# Which side chains suit an antibody against MJ0141?

A tyrosine at the end of a helix, touched by both antibody chains, marks this site on MJ0141, a putative protein adenylyltransferase from Euryarchaeota. All structures and binding effects here are computed rather than measured.

Target: MEIIEIIKEFKKDISTILKDKLDRVILFGSYARGDYDEESDVDVLILVKEMPTLKEKQKIIKIASRYSLKYDILISPIIYKKTIKTSFIDEVENYGVEV

Starting antibody Fv: VH: QVQLVQSGAEVKKPGSSVKVSCKASGGSSSVHVISWVRQAPGQGLEWMGRIIRKLQVANYAQKFQGRVTITADESTSTAYMELSSLRSEDTAVYYCASFLSDSKPGPGVLDIWGQGTMVTVSS VL: DIQMTQSPSSLSASVGDRVTITCRASQGSSKYIAWYQQKPGKAPKLLIYDLSTLHTGVPSRFSGSGSGTDFTFTISSLQPEDIATYYCQQPHKQILTFGGGTKVEIK

Backbone model:
Amino acid sequence: MEIIEIIKEFKKDISTILKDKLDRVILFGSYARGDYDEESDVDVLILVKEMPTLKEKQKIIKIASRYSLKYDILISPIIYKKTIKTSFIDEVENYGVEV
Amino acid sequence: QVQLVQSGAEVKKPGSSVKVSCKASGGSSSVHVISWVRQAPGQGLEWMGRIIRKLQVANYAQKFQGRVTITADESTSTAYMELSSLRSEDTAVYYCASFLSDSKPGPGVLDIWGQGTMVTVSS
Amino acid sequence: DIQMTQSPSSLSASVGDRVTITCRASQGSSKYIAWYQQKPGKAPKLLIYDLSTLHTGVPSRFSGSGSGTDFTFTISSLQPEDIATYYCQQPHKQILTFGGGTKVEIK
């Protein structure tokens, strides 16, 4: 299964937890740049309208761990509120791969 | 040394399709992105799209959306660009281009280019 | 897609002259601007990437700068071998865009 299809399924699962809070999921880092290697993380930015509760965050991390084990990859999720403006968020929004 | 080697020149009729190949040789494991850039005679460079091989994700310039398909075959280290519904204004040299993954440039860098493939569309 | 407006479309200068080429992006943040040189019948050659970083083997007379949406490429002392067409380029949202090109000739 291709990495992009794995992340689409991951997005589908976390959307059942986040529901209307979920805004976008963006693949960034070496896979989005095309300079990845065998040890590269699969970096995923999860933009939300409202921050999840601690329980919701724990569920998302657990899902990421399950996908990482199942497909022998390392999914590295980061959650940010969509209204946060940083150079990091601008980089990901401008140069990442929207899922 | 890594090289991008393209298929030969083509002559096509309007309304047909063309498929140009681009093979990475001499270290294909270091080439993860293949872009396609065309240049009509006497005109500037026009980026068409690219594919990220491990993702199998292609993105296209809006001008070509719906007419261009970019694919990659991992078993042969070859990328393909197919342009459909050809018109005379599609007459151009078509380049594939990429970068070495180890150089870790910022996004958008194209430092390795194929030799170019002339596609002529004539009535 | 971003538009890149490059000027001038052509110029003539003498050997030793300072040559300046500009590009303006319709939008976007500019830290990944690249500049290419193309001679007739040849594939383009990367000169500058990441706004101002010289590619390996590129002479120091070439430089790039800029901020926001306005970018400048400079040849500090034009040489006969610099006769070529020059292109700016940037990425945005997984799309690459080239400027229209600048043809540089010797008087």

Numbering is sequential along each chain. Each mutant is made from, and compared with, the best design so far.

## Mutant 1

Is binding likely to be reinforced by heavy-chain His32Glu/light-chain Tyr32Pro?

Prediction: No, likely badly undermined. No reliable pose emerges. His32 normally lies against target Gly34, Asp35 and Tyr36, where glutamate may be repelled by the aspartate. Proline cannot supply Tyr32's hydrogen bond to target Glu91.

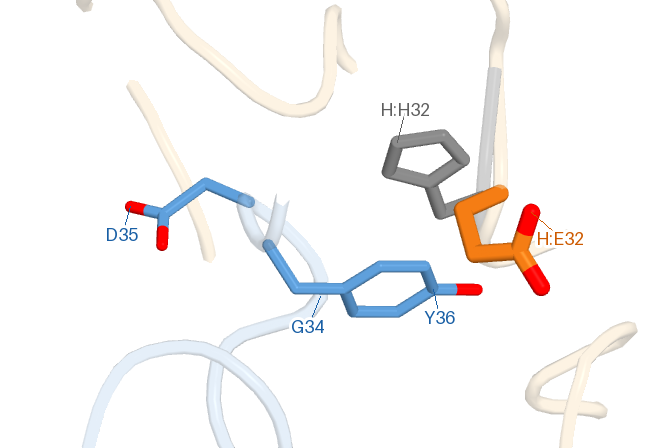
Heavy-chain His32Glu, overlaid on the earlier pose near target Gly34, Asp35 and Tyr36, with the old side chain gray, the new orange and the target blue. Each close-up shows one of several predicted models, with close polar atoms joined by dashes; the description keeps to bonds found in a majority of the models.

## Mutant 2

What does heavy-chain Leu55Phe/light-chain Gln94Thr do to affinity?

Prediction: Lowers it sharply. The placement becomes uncertain. Leu55 nestles against target Ile3, Leu27 and Tyr31, where a ring may fit poorly. Threonine may be too short for Gln94's hydrogen bonds to the backbone of target Tyr95 and Gly96.

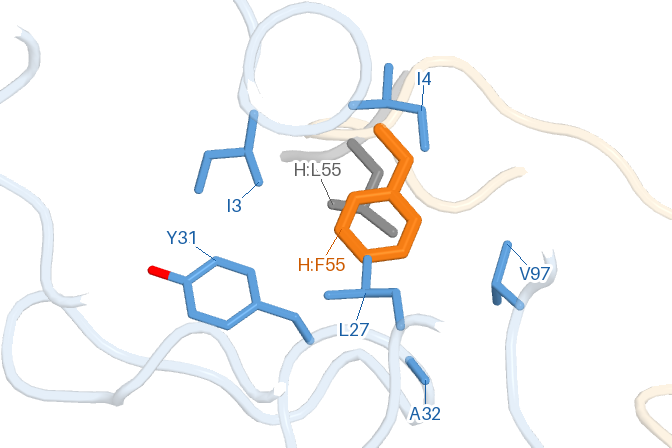
Heavy-chain Leu55Phe near target Ile3, Leu27 and Tyr31.

## Mutant 3

What would you anticipate from heavy-chain Val33Ile/light-chain Gln94Gly?

Prediction: A steep decline. The model cannot settle on a pose. Isoleucine slightly enlarges a side chain touching target Gly34, while glycine removes Gln94's hydrogen-bonding amide, plausibly the greater disruption.

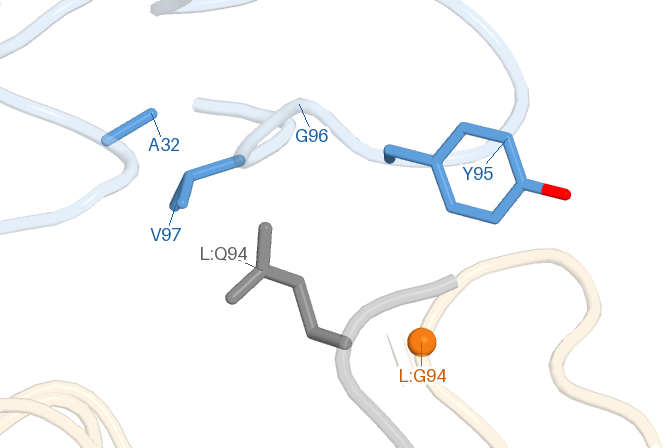
Light-chain Gln94Gly near target Tyr95, Gly96 and Val97.

## Mutant 4

Is heavy-chain Ile52Tyr/light-chain Gln94Trp positive, negative or null for affinity?

Prediction: Strongly negative, most likely. No convincing complex forms. Ile52 rests on target Ala32, and Gln94 on target Gly96 and Val97. Large rings may not fit these close approaches.

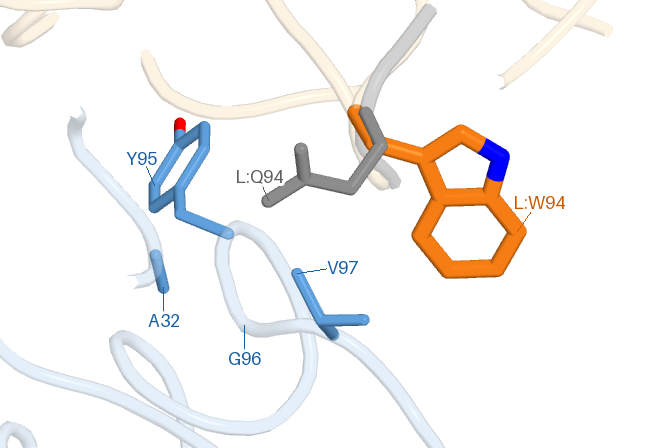
Light-chain Gln94Trp, overlaid on the earlier pose near target Tyr95, Gly96 and Val97.

## Mutant 5

Should we expect heavy-chain Pro107Gln/light-chain Pro91Leu to improve the binder?

Prediction: Yes, improvement expected. Both new side chains keep contact with target Tyr95, and Leu91 also reaches target Asn94. The pose shifts: light-chain Tyr32 meets that asparagine too, and heavy-chain Lys54 gains a hydrogen bond to target Tyr36's backbone as heavy-chain His32 loses one.

Fuller packing around target Asn94 and Tyr95 may outweigh light-chain Lys93's new proximity to the like-charged target Arg24. Both replacements are carried forward.

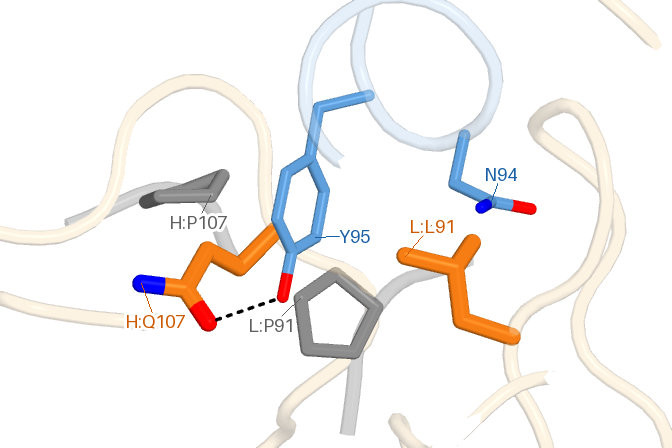
Heavy-chain Pro107Gln/light-chain Pro91Leu beside target Asn94 and Tyr95.

## Mutant 6

Does heavy-chain Gln56Val/light-chain Gln94Leu send binding up, down or flat?

Prediction: Far down. Val56 picks up contact with target Glu2. Leu94 keeps the backbone-to-backbone bond with target Asn94 and touches Tyr95, but loses glutamine's hydrogen bonds to the target backbone at Gly96 and Glu98. Nonpolar packing seems a poor substitute.

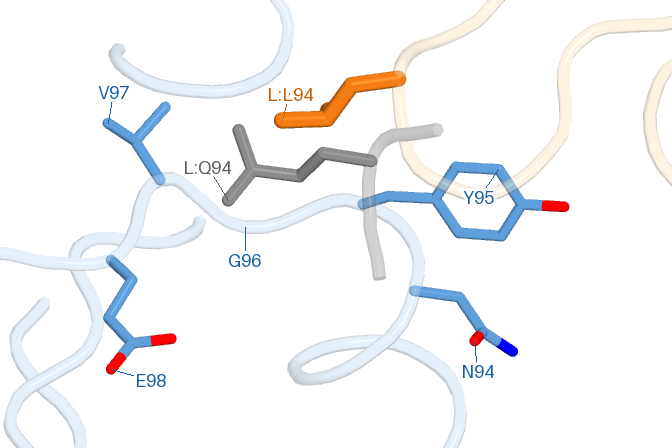
Light-chain Gln94Leu beside target Asn94, Tyr95, Gly96 and Glu98.

## Mutant 7

Is the interaction likely to be reinforced by heavy-chain Leu55Lys/light-chain Tyr32Arg?

Prediction: No, likely severely undermined. The pose is no longer dependable. Lysine brings charge to Leu55's largely nonpolar neighbors, now target Ile3, Leu27 and Tyr36. Arginine removes the ring lying against target Asn94 and Tyr95. Either could hurt.

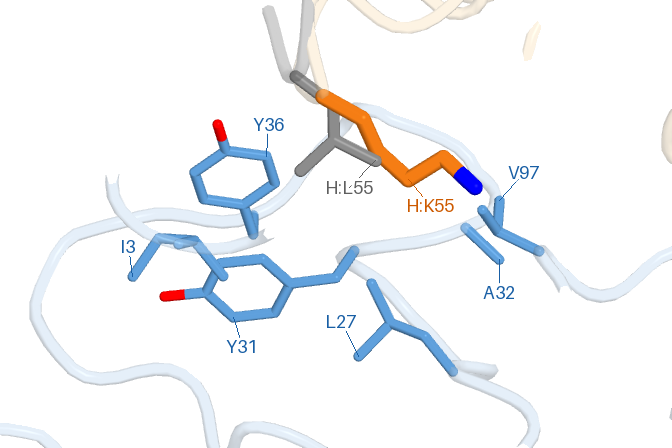
Heavy-chain Leu55Lys, overlaid on the earlier pose near target Ile3, Leu27 and Tyr36.

## Mutant 8

What happens to affinity with heavy-chain Lys54Thr/Leu55Arg?

Prediction: It drops greatly. No clear binding position is found. Threonine probably cannot match lysine's reach to target Tyr36's backbone, and arginine's charge would be costly to bury against target Ile3 and Leu27.

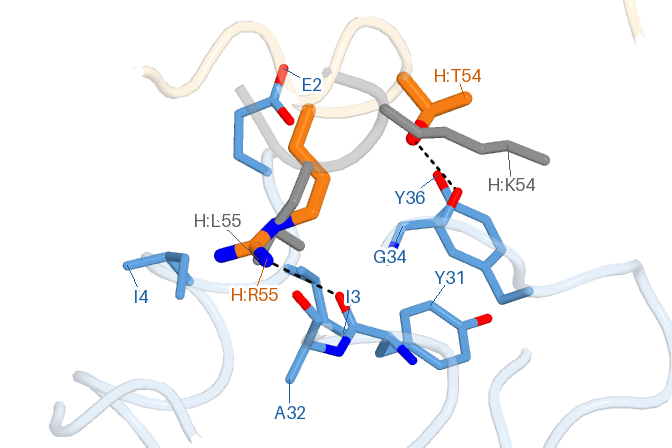
Heavy-chain Lys54Thr/Leu55Arg near target Ile3, Tyr31 and Tyr36.

## Mutant 9

If you tried light-chain Asp50Phe/Leu91Asp, what would you anticipate?

Prediction: A large decline. Asp50 only grazes target Tyr95, and phenylalanine finds no lasting contact. Asp91 gives up leucine's packing on target Asn94 and Tyr95, merely brushing the former. A short, charged side chain seems ill suited to covering that ring.

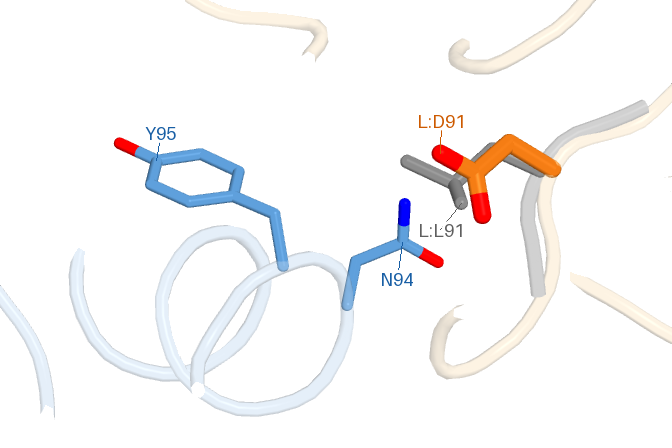
Light-chain Leu91Asp beside target Asn94 and Tyr95.

## Mutant 10

How would you rate heavy-chain Leu55Thr/light-chain Ser30Thr for affinity?

Prediction: Very negative, most likely. The docking becomes doubtful. Ser30 hardly meets target Asn94, so the likelier cause is a smaller, polar residue failing to fill Leu55's place against target Ile3 and Leu27.

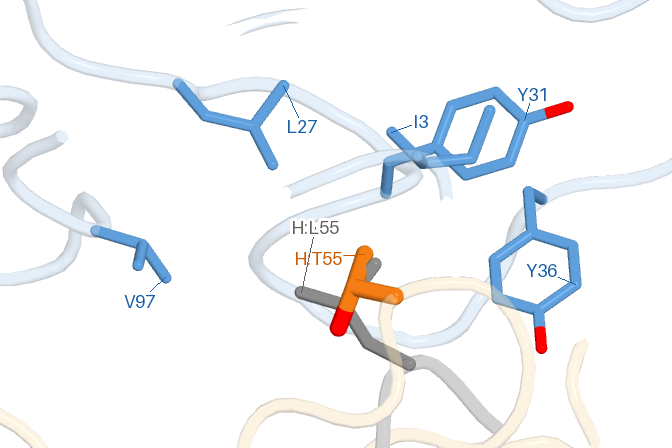
Heavy-chain Leu55Thr near target Ile3, Leu27 and Tyr36.

## Mutant 11

If we introduced heavy-chain Val57Thr/light-chain Asp50Thr, should the binder improve?

Prediction: No, expect a major decline. Thr57 only skims target Ile4, where valine sits snugly, and Thr50 makes no stable contact. The pose shifts, taking light-chain Tyr32 and Leu91 off target Asn94. Exchanging a methyl for a hydroxyl may loosen the hydrophobic contact with target Ile4.

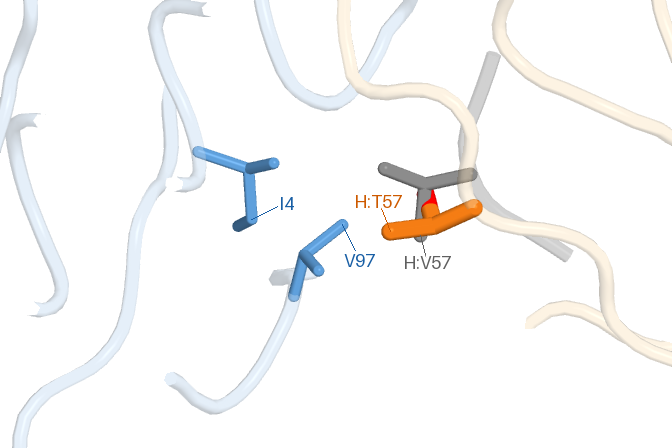
Heavy-chain Val57Thr near target Ile4 and Val97.

## Mutant 12

Up, down or flat: how does heavy-chain Val33Ile/light-chain His92Tyr affect binding?

Prediction: Up. Isoleucine settles against target Arg33, which valine only brushes. Tyr92, like histidine, scarcely meets target Asn94, and light-chain Gln94 loses contact with target Val97. The added packing may explain the gain, though neither replacement is tested alone. Both are carried forward, and the result suggests that Gln94Gly was the trouble in mutant 3.

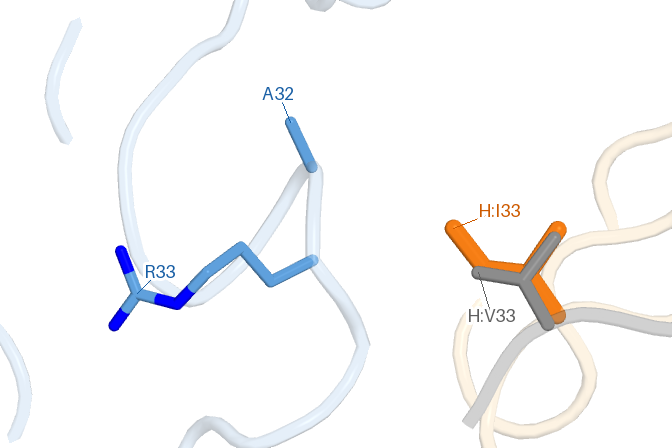
Heavy-chain Val33Ile beside target Ala32 and Arg33.

## Mutant 13

Is binding likely to be reinforced by heavy-chain His32Tyr/Lys104Arg?

Prediction: No, likely undermined. Tyrosine still lies against target Gly34 and Asp35 but lacks histidine's hydrogen bond to the Gly34 backbone, a plausible cost. Neither lysine nor arginine at position 104 holds a steady contact.

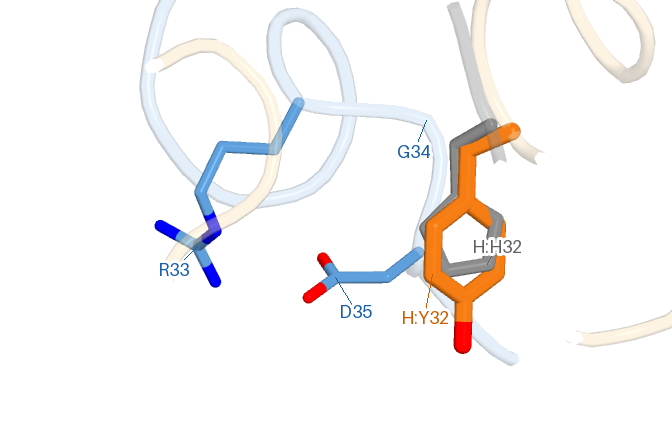
Heavy-chain His32Tyr beside target Arg33, Gly34 and Asp35.

## Mutant 14

What does heavy-chain His32Tyr/Ile52Val do to affinity?

Prediction: Lowers it greatly. The hydrogen bond to target Gly34 is again missing. Valine, one carbon smaller, also trades isoleucine's packing on target Ala32 for glancing contacts. The steeper fall suggests that this carbon matters.

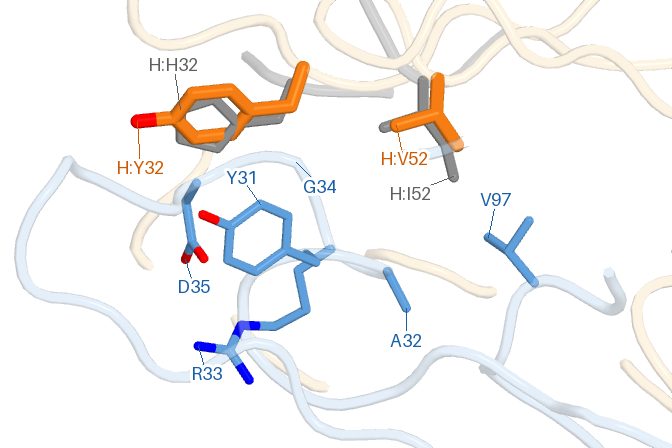
Heavy-chain His32Tyr/Ile52Val near target Ala32, Gly34 and Asp35.

## Mutant 15

What outcome would you anticipate from heavy-chain Ile33Pro/Leu55Arg?

Prediction: A severe decline. No trustworthy pose remains. Proline removes the isoleucine resting on target Arg33 and may distort its own loop, while arginine again brings charge to the hydrophobic patch at target Ile3 and Leu27.

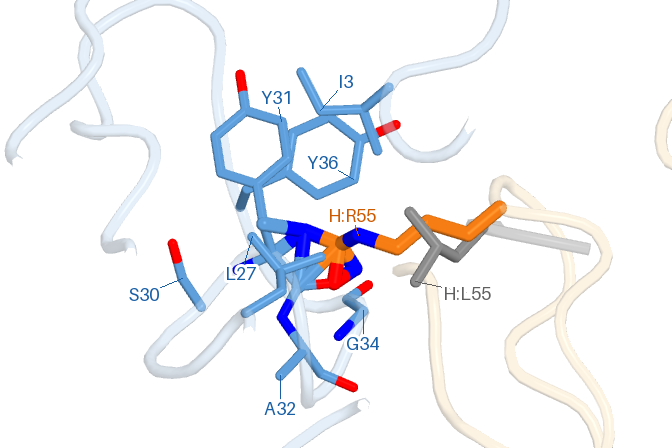
Heavy-chain Leu55Arg near target Ile3, Leu27 and Tyr36.

## Mutant 16

Is heavy-chain Ile52Val/light-chain Tyr92Thr positive, negative or null for affinity?

Prediction: Negative, most likely. Valine again only grazes target Ala32 and its neighbors. Position 92 touches target Asn94 just faintly with either side chain, so looser packing at position 52 is the more apparent explanation.

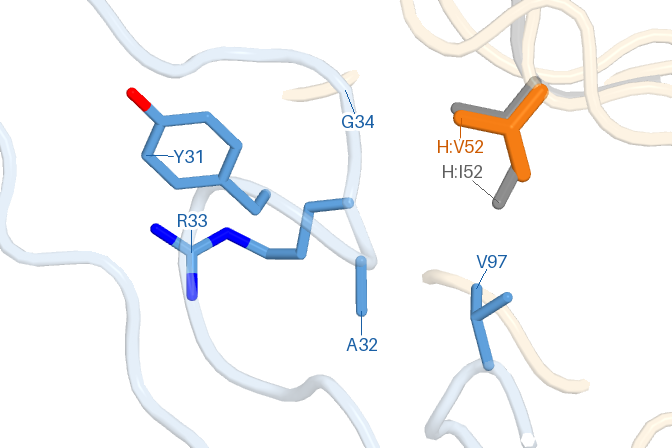
Heavy-chain Ile52Val near target Tyr31, Ala32 and Gly34.

## What does this target want from a binder?

The best design is mutant 12, carrying heavy-chain Val33Ile/Pro107Gln and light-chain Pro91Leu/His92Tyr. It is predicted to bind far better than the starting antibody, with moderate confidence in the modelled interface.

Final sequence: VH: QVQLVQSGAEVKKPGSSVKVSCKASGGSSSVHIISWVRQAPGQGLEWMGRIIRKLQVANYAQKFQGRVTITADESTSTAYMELSSLRSEDTAVYYCASFLSDSKPGQGVLDIWGQGTMVTVSS VL: DIQMTQSPSSLSASVGDRVTITCRASQGSSKYIAWYQQKPGKAPKLLIYDLSTLHTGVPSRFSGSGSGTDFTFTISSLQPEDIATYYCQQLYKQILTFGGGTKVEIK

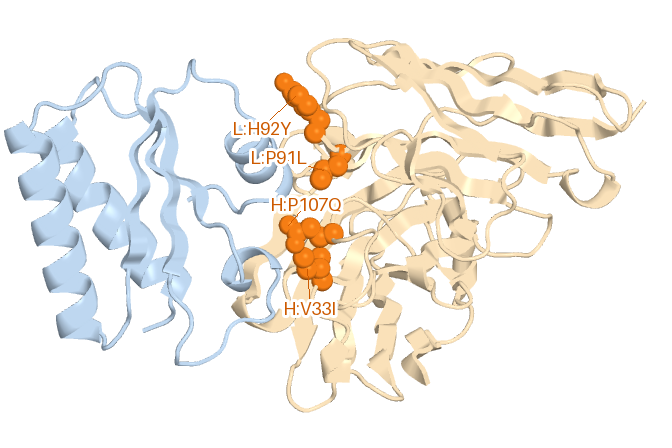
The whole final complex, with the target pale blue, the binder pale orange and side chains that differ from the start as orange spheres.

Replacements always come in pairs, so individual preferences are inferred. On the heavy chain, the predictions favor closely fitting aliphatic side chains: Leu55 against target Ile3, Leu27 and Tyr36, Val57 against target Ile4, Ile52 against target Ala32, and Ile33 against target Arg33.

They also favor polar side chains that hydrogen-bond to the target's backbone: heavy-chain His32 to Gly34, Lys54 to Tyr36 and Gln107 to Tyr95, and light-chain Gln94 to Glu93 and Gly96. Light-chain Tyr32 and Leu91 supply a ring and a nonpolar branch over target Asn94 and Tyr95.

The predictions argue against charged, polar or aromatic substitutes for heavy-chain Leu55, a smaller or bulkier residue at heavy-chain 52, and an acid at light-chain 91. They likewise discourage giving up heavy-chain His32 or light-chain Gln94, whose every tested replacement accompanies weaker predicted binding.